The binder covers a surface made of helices, strands and adjoining loops, where aromatic and aliphatic side chains lie among polar and charged ones. This surface belongs to an integron-associated effector binding protein domain-containing protein. The binder is a nanobody of 119 residues, which meets it with three loops, CDR1, CDR2 and CDR3, and part of its framework.

Target sequence: MFLNILASIRTNNFQDEHCIEKIQALWQEQEGAVKEAFAQGEPVYAVYHDYASDYKGDYSLSICRLTDGELYDFDTSEQTYQVFEADKEDSQAVLHAWQRIWQAEETGELHRDYTIDFEKYDPDQTVAVFVATQKH

Starting nanobody sequence: EVQLVESGGGLVQAGGSLRLSCAASGFTYGYLYTGWYRQAPGKQRVVVASIRLFILTYYPDSVKGRFTISRDNAKNTVYLQMNSLKPEDTAVYYCAKGRVAKGIGEEHWGQGTQVTVSS

Predicted starting complex, target first:
């Protein structure tokens, strides 16, 4: 699929004391675009990209929408993904999905490619984390 | 510091209605998840309504069509409208606010308000 960036930040979960504030501001500043996408029945994507290293390093986070245009910021069509569903009943569903991903990575059960990963937020309230996996 | 205060609970006859309020004090900008939970005696706390990313609502089948979550941003308040109440809806009801995206986990809970539905 092809994605276009609405807004971006650069942060680090462990080294940036403003990480939470940056992520929250990123979403809040896009309220209008997010509401518009959902009102049209379209998903919204939180795209993690430009990893400096593994999950402990710096990364960029971009809020994105689908595009079928000739101009796009991301193309996911050639990447293999493993999907981790977020529990709709969990107040911290996305965080807990990432914790499962990191635990699977640490045990060797999951081999991440660290290209681009994304969270898909659907209008039907389905939330899932798509993690790029190494081929073979 | 975020503080959440639930109100609007009480005793109501089966088939009746109640409207719960969750008033937030302190800074809640960017807390894009709000949920209503309930806990009956000896049971686990379970979600009965939630709202994510400004507008995405969720209801479990047990309350779908009877319960409605809504927001009033000007009053920094979230509501739960409960209609067609049943004795099985008897519980302490809690509101929670949390983060939407990946990051350090942080959530806040209210003290709870009792809802009792008599037959």
């Amino acid at each position: 699929m092809f994605l276009n960036i609405l807004a971006s930040i650069r942060t680090n979960n462990f080294q940036d004391e403003h990480c939470i504030e940056k992520i929250q501001a990123l979403w809040q500043e896009q309220e209008g675009a997010v509401k518009e996408a959902f009102a049209q029945g379209e998903p919204v994507y939180a795209v993690y990209h430009d990893y400096a290293s593994d999950y402990k390093g710096d990364y960029s986070l971009s809020i994105c929408r689908l595009t079928d245009g000739e101009l796009y910021d991301f193309d996911t069509s050639e990447q293999t993904y493993q999907v981790f569903e977020a529990d709709k009943e969990d107040s911290q569903a996305v965080l807990h999905a990432w914790q499962r991903i990191w635990q699977a990575e640490e045990t060797g059960e999951l081999h991440r490619d660290y290209t681009i990963d994304f969270e898909k937020y659907d209008p039907d309230q389905t939330v899932a984390v798509f993690v790029a996996t190494q081929k073979h | 510091e975020v503080q959440l205060v639930e109100s609007g609970g009480g005793l109501v006859q089966a088939g009746g209605s109640l409207r719960l309020s969750c008033a937030a004090s302190g800074f809640t900008y960017g807390y894009l998840y709000t949920g209503w939970y309930r806990q009956a005696p000896g049971k686990q706390r379970v979600v009965v309504a939630s709202i994510r990313l400004f507008i995405l609502t969720y209801y479990p089948d047990s309350v779908k069509g009877r319960f409605t979550i809504s927001r009033d941003n000007a009053k920094n308040t979230v509501y739960l409208q409960m209609n067609s109440l049943k004795p099985e809806d008897t519980a302490v009801y809690y509101c929670a606010k949390g983060r939407v995206a990946k990051g350090i986990g942080e959530e806040h809970w209210g003290q709870g308000t009792q809802v009792t539905v008599s037959s």

All the structures and outcomes described here are computed predictions, and none comes from an experiment. Residues are numbered sequentially along each chain, not by an antibody scheme. Each design makes one replacement in the template, meaning the best design so far, which at first is the starting sequence.

Could glutamate in place of Gly105 cost the binder some of its grip? Yes, the predicted grip loosens. This CDR3 glycine only grazes the target's Gln92 and Leu95, whereas glutamate rests against both. Putting a charge beside leucine, or losing glycine's flexibility, may cost more than the added contact returns. The starting sequence remains the template.

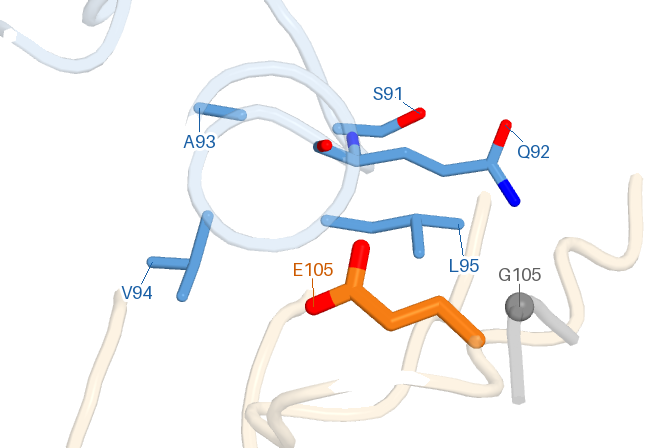
Glutamate (orange) in place of Gly105 (gray), with target residues in blue, including Gln92 and Leu95. Here and below, any dashes link polar atoms that lie close in one sampled model; the text goes by what most predictions agree on, which may be fewer bonds.

Is leucine in place of Arg99 a neutral change for binding? No, it is predicted to be highly beneficial. Both side chains at this CDR3 position lie against Ile20 and Gln24 on a target helix, and a nonpolar one probably suits the isoleucine better than a long, charged one. Elsewhere, the binder's Lys102 gains hydrogen bonds to the target's Asn13 and Tyr51. This design becomes the template.

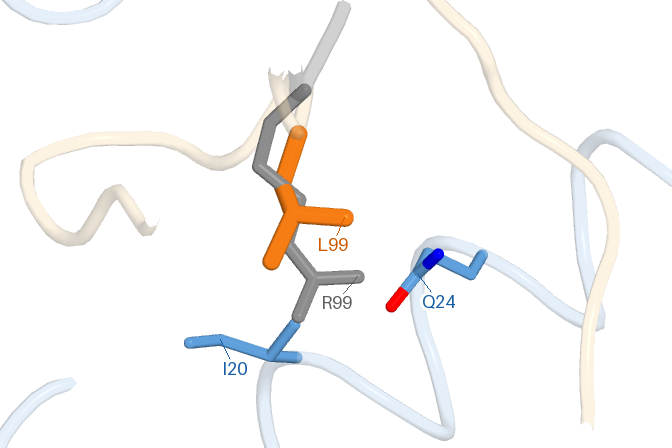
Leucine in place of Arg99, beside the target's Ile20 and Gln24.

If the budget covers only designs that improve binding, does threonine in place of Phe54 qualify? It doesn't; predicted binding goes down. The CDR2 phenylalanine spreads across the target's Trp27, Gln28, Glu31, Val34 and Lys35. Threonine reaches only Glu31, and its hydrogen bond there apparently cannot make up for the ring's broad coverage. Phe54 stays.

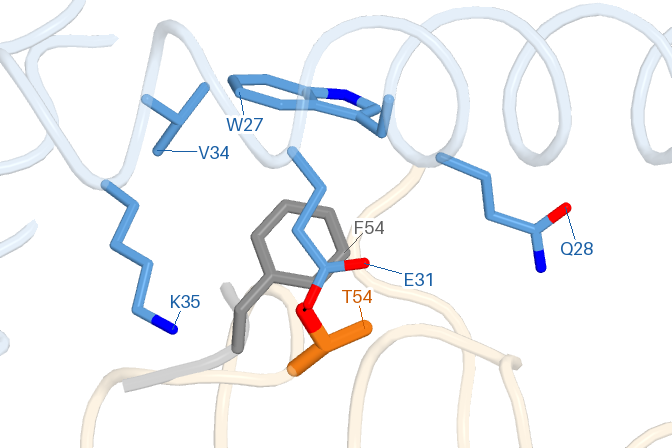
Threonine in place of Phe54, with the target's Trp27, Gln28, Glu31, Val34 and Lys35.

Is glycine in place of Lys102 likely to strengthen binding? Yes, the model expects it to. The CDR3 lysine touches the target's Tyr48, Trp98 and Trp102 and hydrogen bonds to Asn13 and Tyr51, but sits near the like charge of the target's Arg112. Glycine instead makes backbone hydrogen bonds to the target's Tyr48 and Glu119, so relief from repulsion or crowding may explain the gain. The template now carries Leu99 and Gly102.

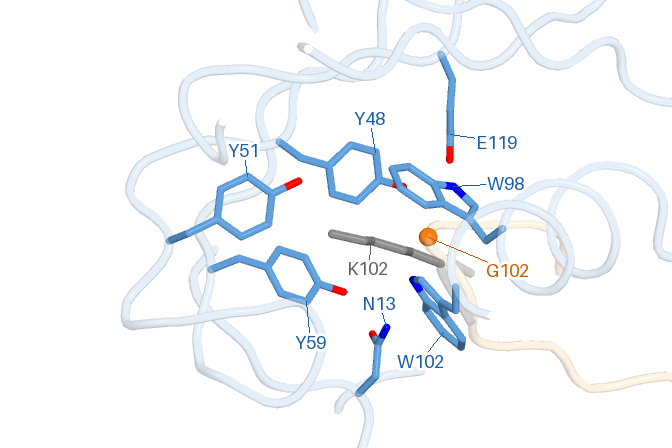
Glycine in place of Lys102, among target residues including Tyr48, Trp98, Trp102 and Glu119.

Could valine in place of Leu99 loosen the binder's hold? No, the modelled hold tightens. Valine keeps leucine's contacts with the target's Ile20 and Gln24 and gives up Ile23, while the backbone of the binder's Val100 gains a hydrogen bond to that same glutamine. A shorter nonpolar side chain may let CDR3 settle better against the helix. Val99 joins Gly102 in the template.

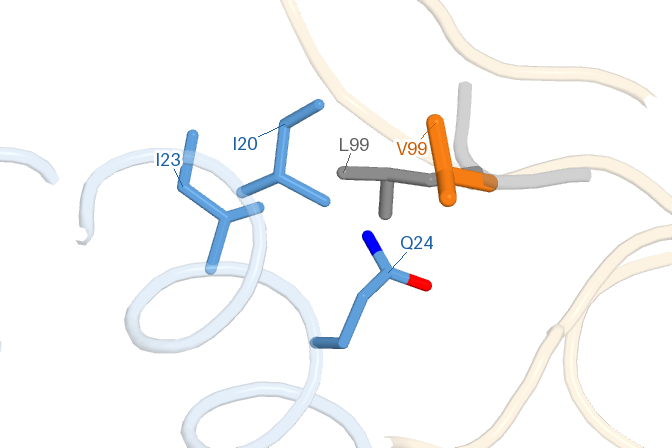
Valine in place of Leu99, beside the target's Ile20, Ile23 and Gln24.

Is glutamate in place of Thr57 neutral as far as binding goes? No, it is computed to be very detrimental. Either residue at this CDR2 position bonds through its backbone to the target's Gln125, so the local contacts don't explain the drop. Farther off, the binder's Val100 loses touch with the target's Gln24 and Tyr121, which hints at a wider shift. The template keeps Thr57.

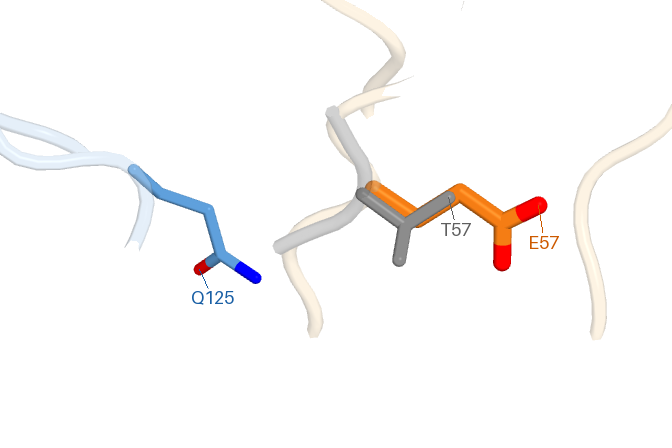
Glutamate in place of Thr57, next to the target's Gln125.

Does glycine in place of Val100 earn a place in a budget reserved for better binders? It doesn't; predicted binding is about flat. The CDR3 valine contacts the target's Trp27 and Tyr121 and bonds to Gln24, while glycine merely brushes Gln92, Val94 and Leu95. New backbone hydrogen bonds from the binder's Tyr29 and Gly30 to the target's Gln24 and Gln28 may compensate. The template is unchanged.

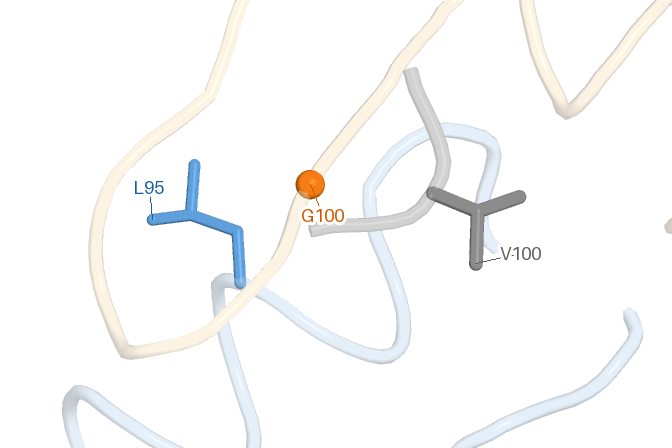
Glycine in place of Val100, near the target's Leu95, with the old binder laid onto the new pose.

Is histidine in place of Ala101 likely to strengthen binding? No, it is expected to weaken it. Histidine preserves this CDR3 alanine's contact with the target's Ile23 and adds a hydrogen bond to Tyr59. However, the binder's Tyr37 loses its bond to the backbone of the target's Glu89, suggesting that making room for the ring disturbs the fit elsewhere. Ala101 stays.

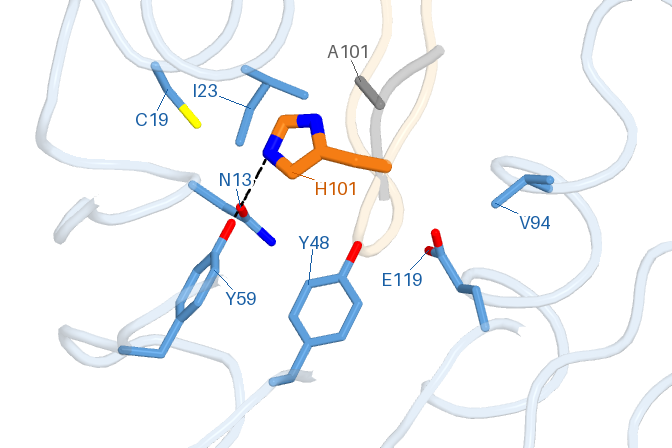
Histidine in place of Ala101, among target residues including Ile23, Tyr48 and Tyr59.

Could arginine in place of Phe54 cost the binder some grip? Yes, the predicted grip loosens sharply. Arginine forms a salt bridge with the target's Glu31 but gives up the ring's contacts with Gln28, Val34 and Lys35. As with threonine, a polar link to the glutamate seems a poor trade for covering the helical surface. The replacement is dropped.

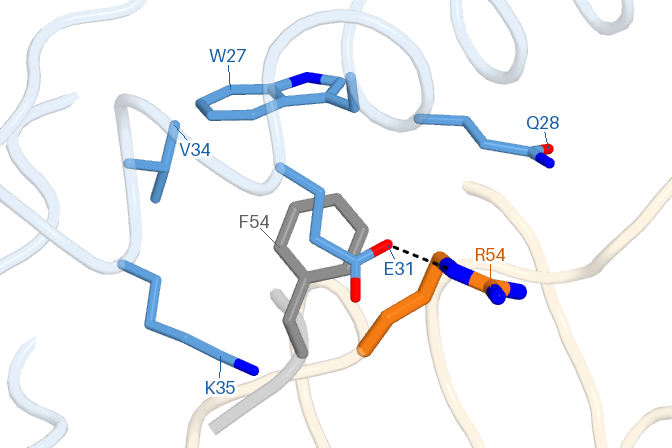
Arginine in place of Phe54, with target residues including Glu31, Val34 and Lys35.

Is tryptophan in place of Ala101 a neutral change? No, the model finds it detrimental. Alanine touches only the target's Ile23, while tryptophan also reaches Trp27 and Tyr121. The binder's neighbouring Val100 meanwhile loses that tyrosine and its bond to the target's Gln24. Together with the histidine result, this suggests that bulk here displaces other interactions. The template keeps alanine.

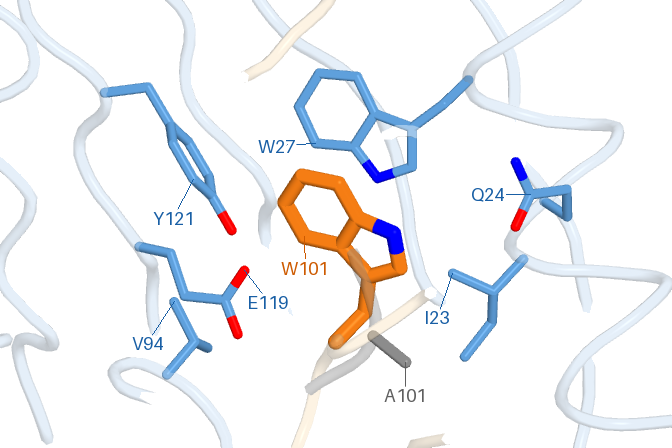
Tryptophan in place of Ala101, with target residues including Ile23, Trp27 and Tyr121.

With funds only for improved binders, does valine in place of Arg52 qualify? It doesn't; computed binding falls. In the template, this CDR2 arginine hydrogen bonds to the backbone of Lys88 and Asp90 in a target loop. Valine's side chain is short, cannot donate such bonds and finds no lasting contact, which probably accounts for the loss. Arg52 is retained.

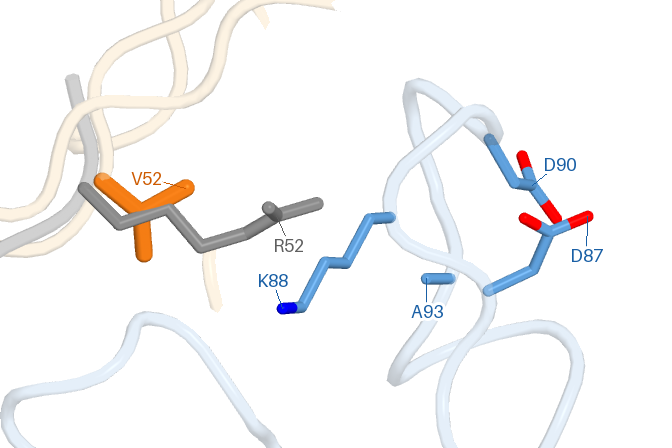
Valine in place of Arg52, with the target's Asp87, Lys88, Asp90 and Ala93.

Is lysine in place of Tyr58 likely to make binding stronger? No, it is predicted to make it much weaker. The CDR2 tyrosine lies against the target's Lys88, Glu89 and Gln125, hydrogen bonding to Glu89 and, through its backbone, to Gln125. Lysine offers only a salt bridge to that glutamate, apparently too little in exchange. The binder's Tyr29 also loses its contacts with a target helix. Tyr58 stays.

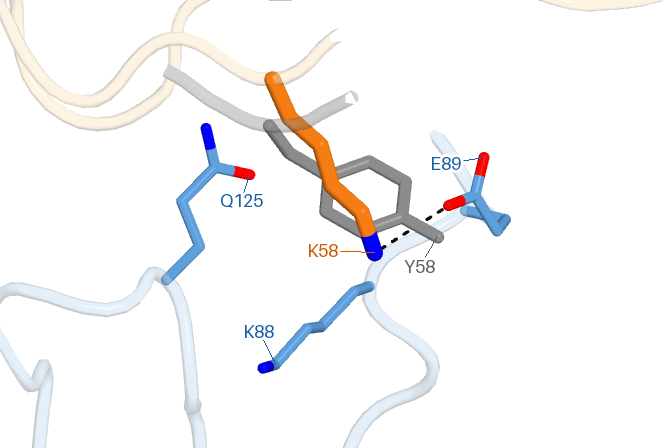
Lysine in place of Tyr58, beside the target's Lys88, Glu89 and Gln125.

Could serine in place of Leu32 weaken the binder's grip? Yes, the modelled grip becomes far looser. Leucine in CDR1 leans on the target's Trp27, whereas the small, polar serine has no stable partner. Nonpolar cover for the tryptophan ring seems important, although contacts also shift in CDR2 and CDR3. The template keeps Leu32.

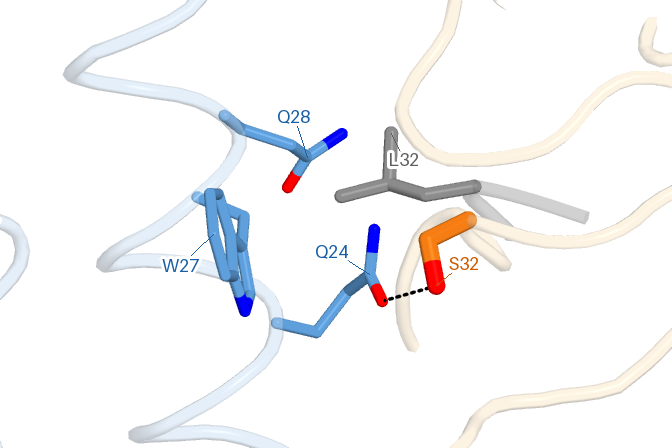
Serine in place of Leu32, with the target's Gln24, Trp27 and Gln28.

Is tyrosine in place of Ile104 neutral for binding? No, it is predicted to be strongly detrimental. The CDR3 isoleucine sits against the target's Cys19 and Ile20; tyrosine keeps Ile20 but trades Cys19 for Asn13. The binder's Tyr29, Tyr58 and Val100 lose interactions too, so the larger ring may push the nanobody out of position. Ile104 remains.

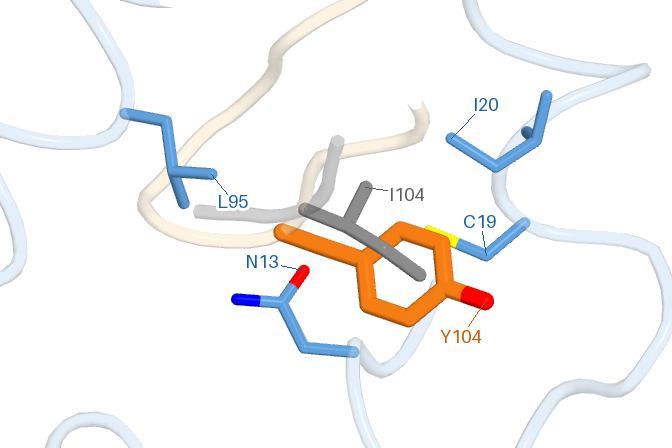
Tyrosine in place of Ile104, with the target's Asn13, Cys19, Ile20 and Leu95.

If only gains in binding are worth paying for, does tyrosine in place of Gly102 qualify? It doesn't; expected binding declines. Tyrosine touches the target's Asn13, Tyr48, Tyr59, Trp98 and Trp102, but lacks glycine's backbone hydrogen bond to Tyr48. Since lysine also ranks below glycine, a close backbone approach may matter more here than side-chain contact. Gly102 stays.

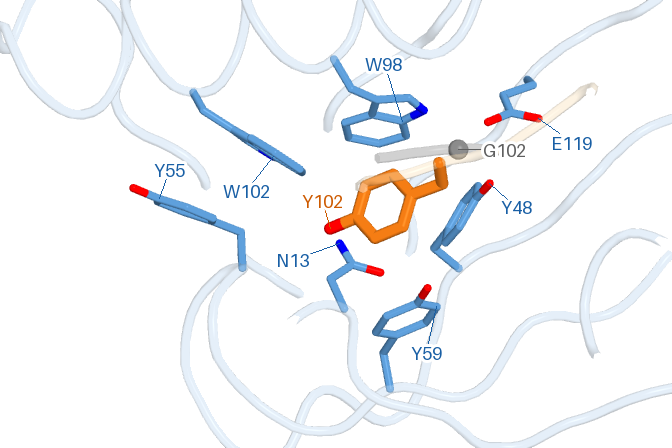
Tyrosine in place of Gly102, among target residues including Tyr48, Tyr59, Trp98 and Trp102.

Is threonine in place of Tyr58 likely to strengthen binding? No, the prediction is a large loss. Threonine hydrogen bonds to the target's Gln125 but no longer reaches Lys88 or Glu89. The binder's Tyr37 also loses its bonds to the backbone of that target loop. Like the lysine result, this suggests that tyrosine's ability to span loop and strand is valuable. The template is unchanged.

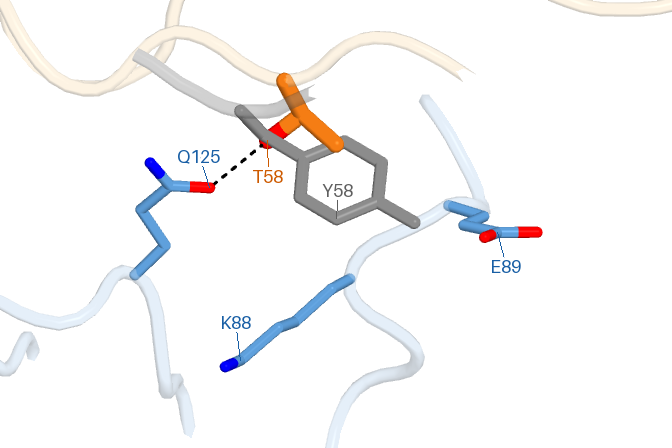
Threonine in place of Tyr58, beside the target's Lys88, Glu89 and Gln125.

Could serine in place of Val100 cost the binder some of its grip? No, the predicted grip stays much as before. Serine leaves valine's target partners, Gln24, Trp27 and Tyr121, and hydrogen bonds to the target backbone from Gln92 to Leu95. As with glycine, CDR3 appears to find another arrangement of similar worth. The template keeps Val100.

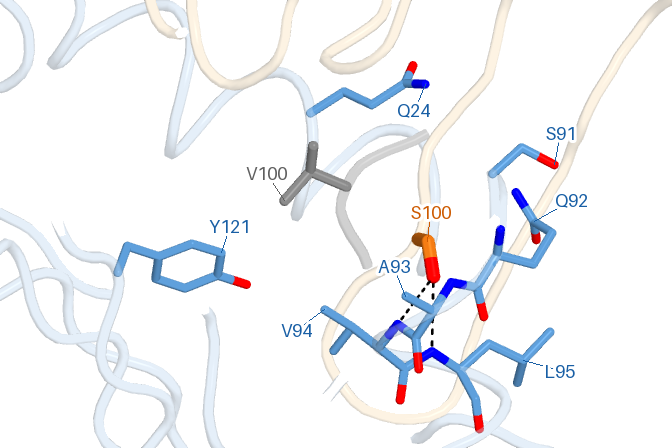
Serine in place of Val100, with target residues including Gln24, Gln92, Leu95 and Tyr121.

The best design of the series carries valine in place of Arg99 and glycine in place of Lys102. It is predicted to bind far better than the starting nanobody, and its interface is modelled with confidence.

Final nanobody sequence: EVQLVESGGGLVQAGGSLRLSCAASGFTYGYLYTGWYRQAPGKQRVVVASIRLFILTYYPDSVKGRFTISRDNAKNTVYLQMNSLKPEDTAVYYCAKGVVAGGIGEEHWGQGTQVTVSS

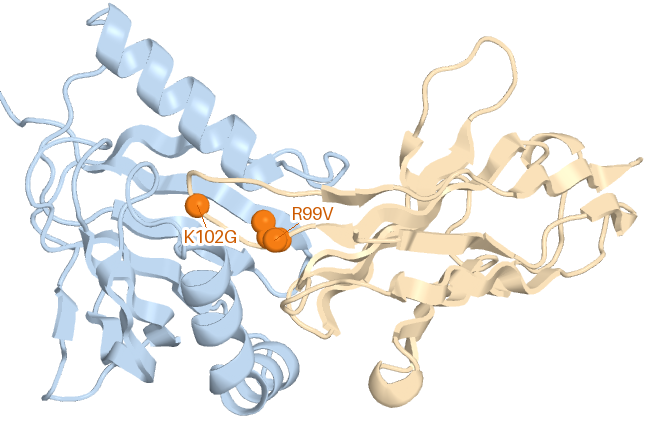
The whole final complex, with the target in pale blue, the binder in pale orange and the changed positions, Val99 and Gly102, as orange spheres.

Against this target, the predictions favor a CDR3 with compact, mostly nonpolar residues. Beside the target's Ile20, binder position 99 does best with valine, followed by leucine and then arginine, and position 104 much prefers isoleucine to tyrosine. Positions 101 and 102 do best small, with alanine against the target's Ile23 and glycine bonding to its Tyr48. Position 100 is more forgiving, accepting glycine or serine about as well as valine.

In the other loops, the predictions favor nonpolar coverage backed by hydrogen bonds. The binder's Leu32 covers the target's Trp27, the ring of its Phe54 spreads over the helical surface, and its Tyr58 spans the target's Glu89 and Gln125. Binder position 52 suits a long hydrogen bond donor such as arginine, which can reach the target's backbone.

The modelled results argue against glutamate at binder positions 57 and 105, against rings at 101, 102 and 104, and against a small polar residue at 32. They also discourage trading the aromatic side chains at 54 and 58 for an isolated salt bridge or hydrogen bond.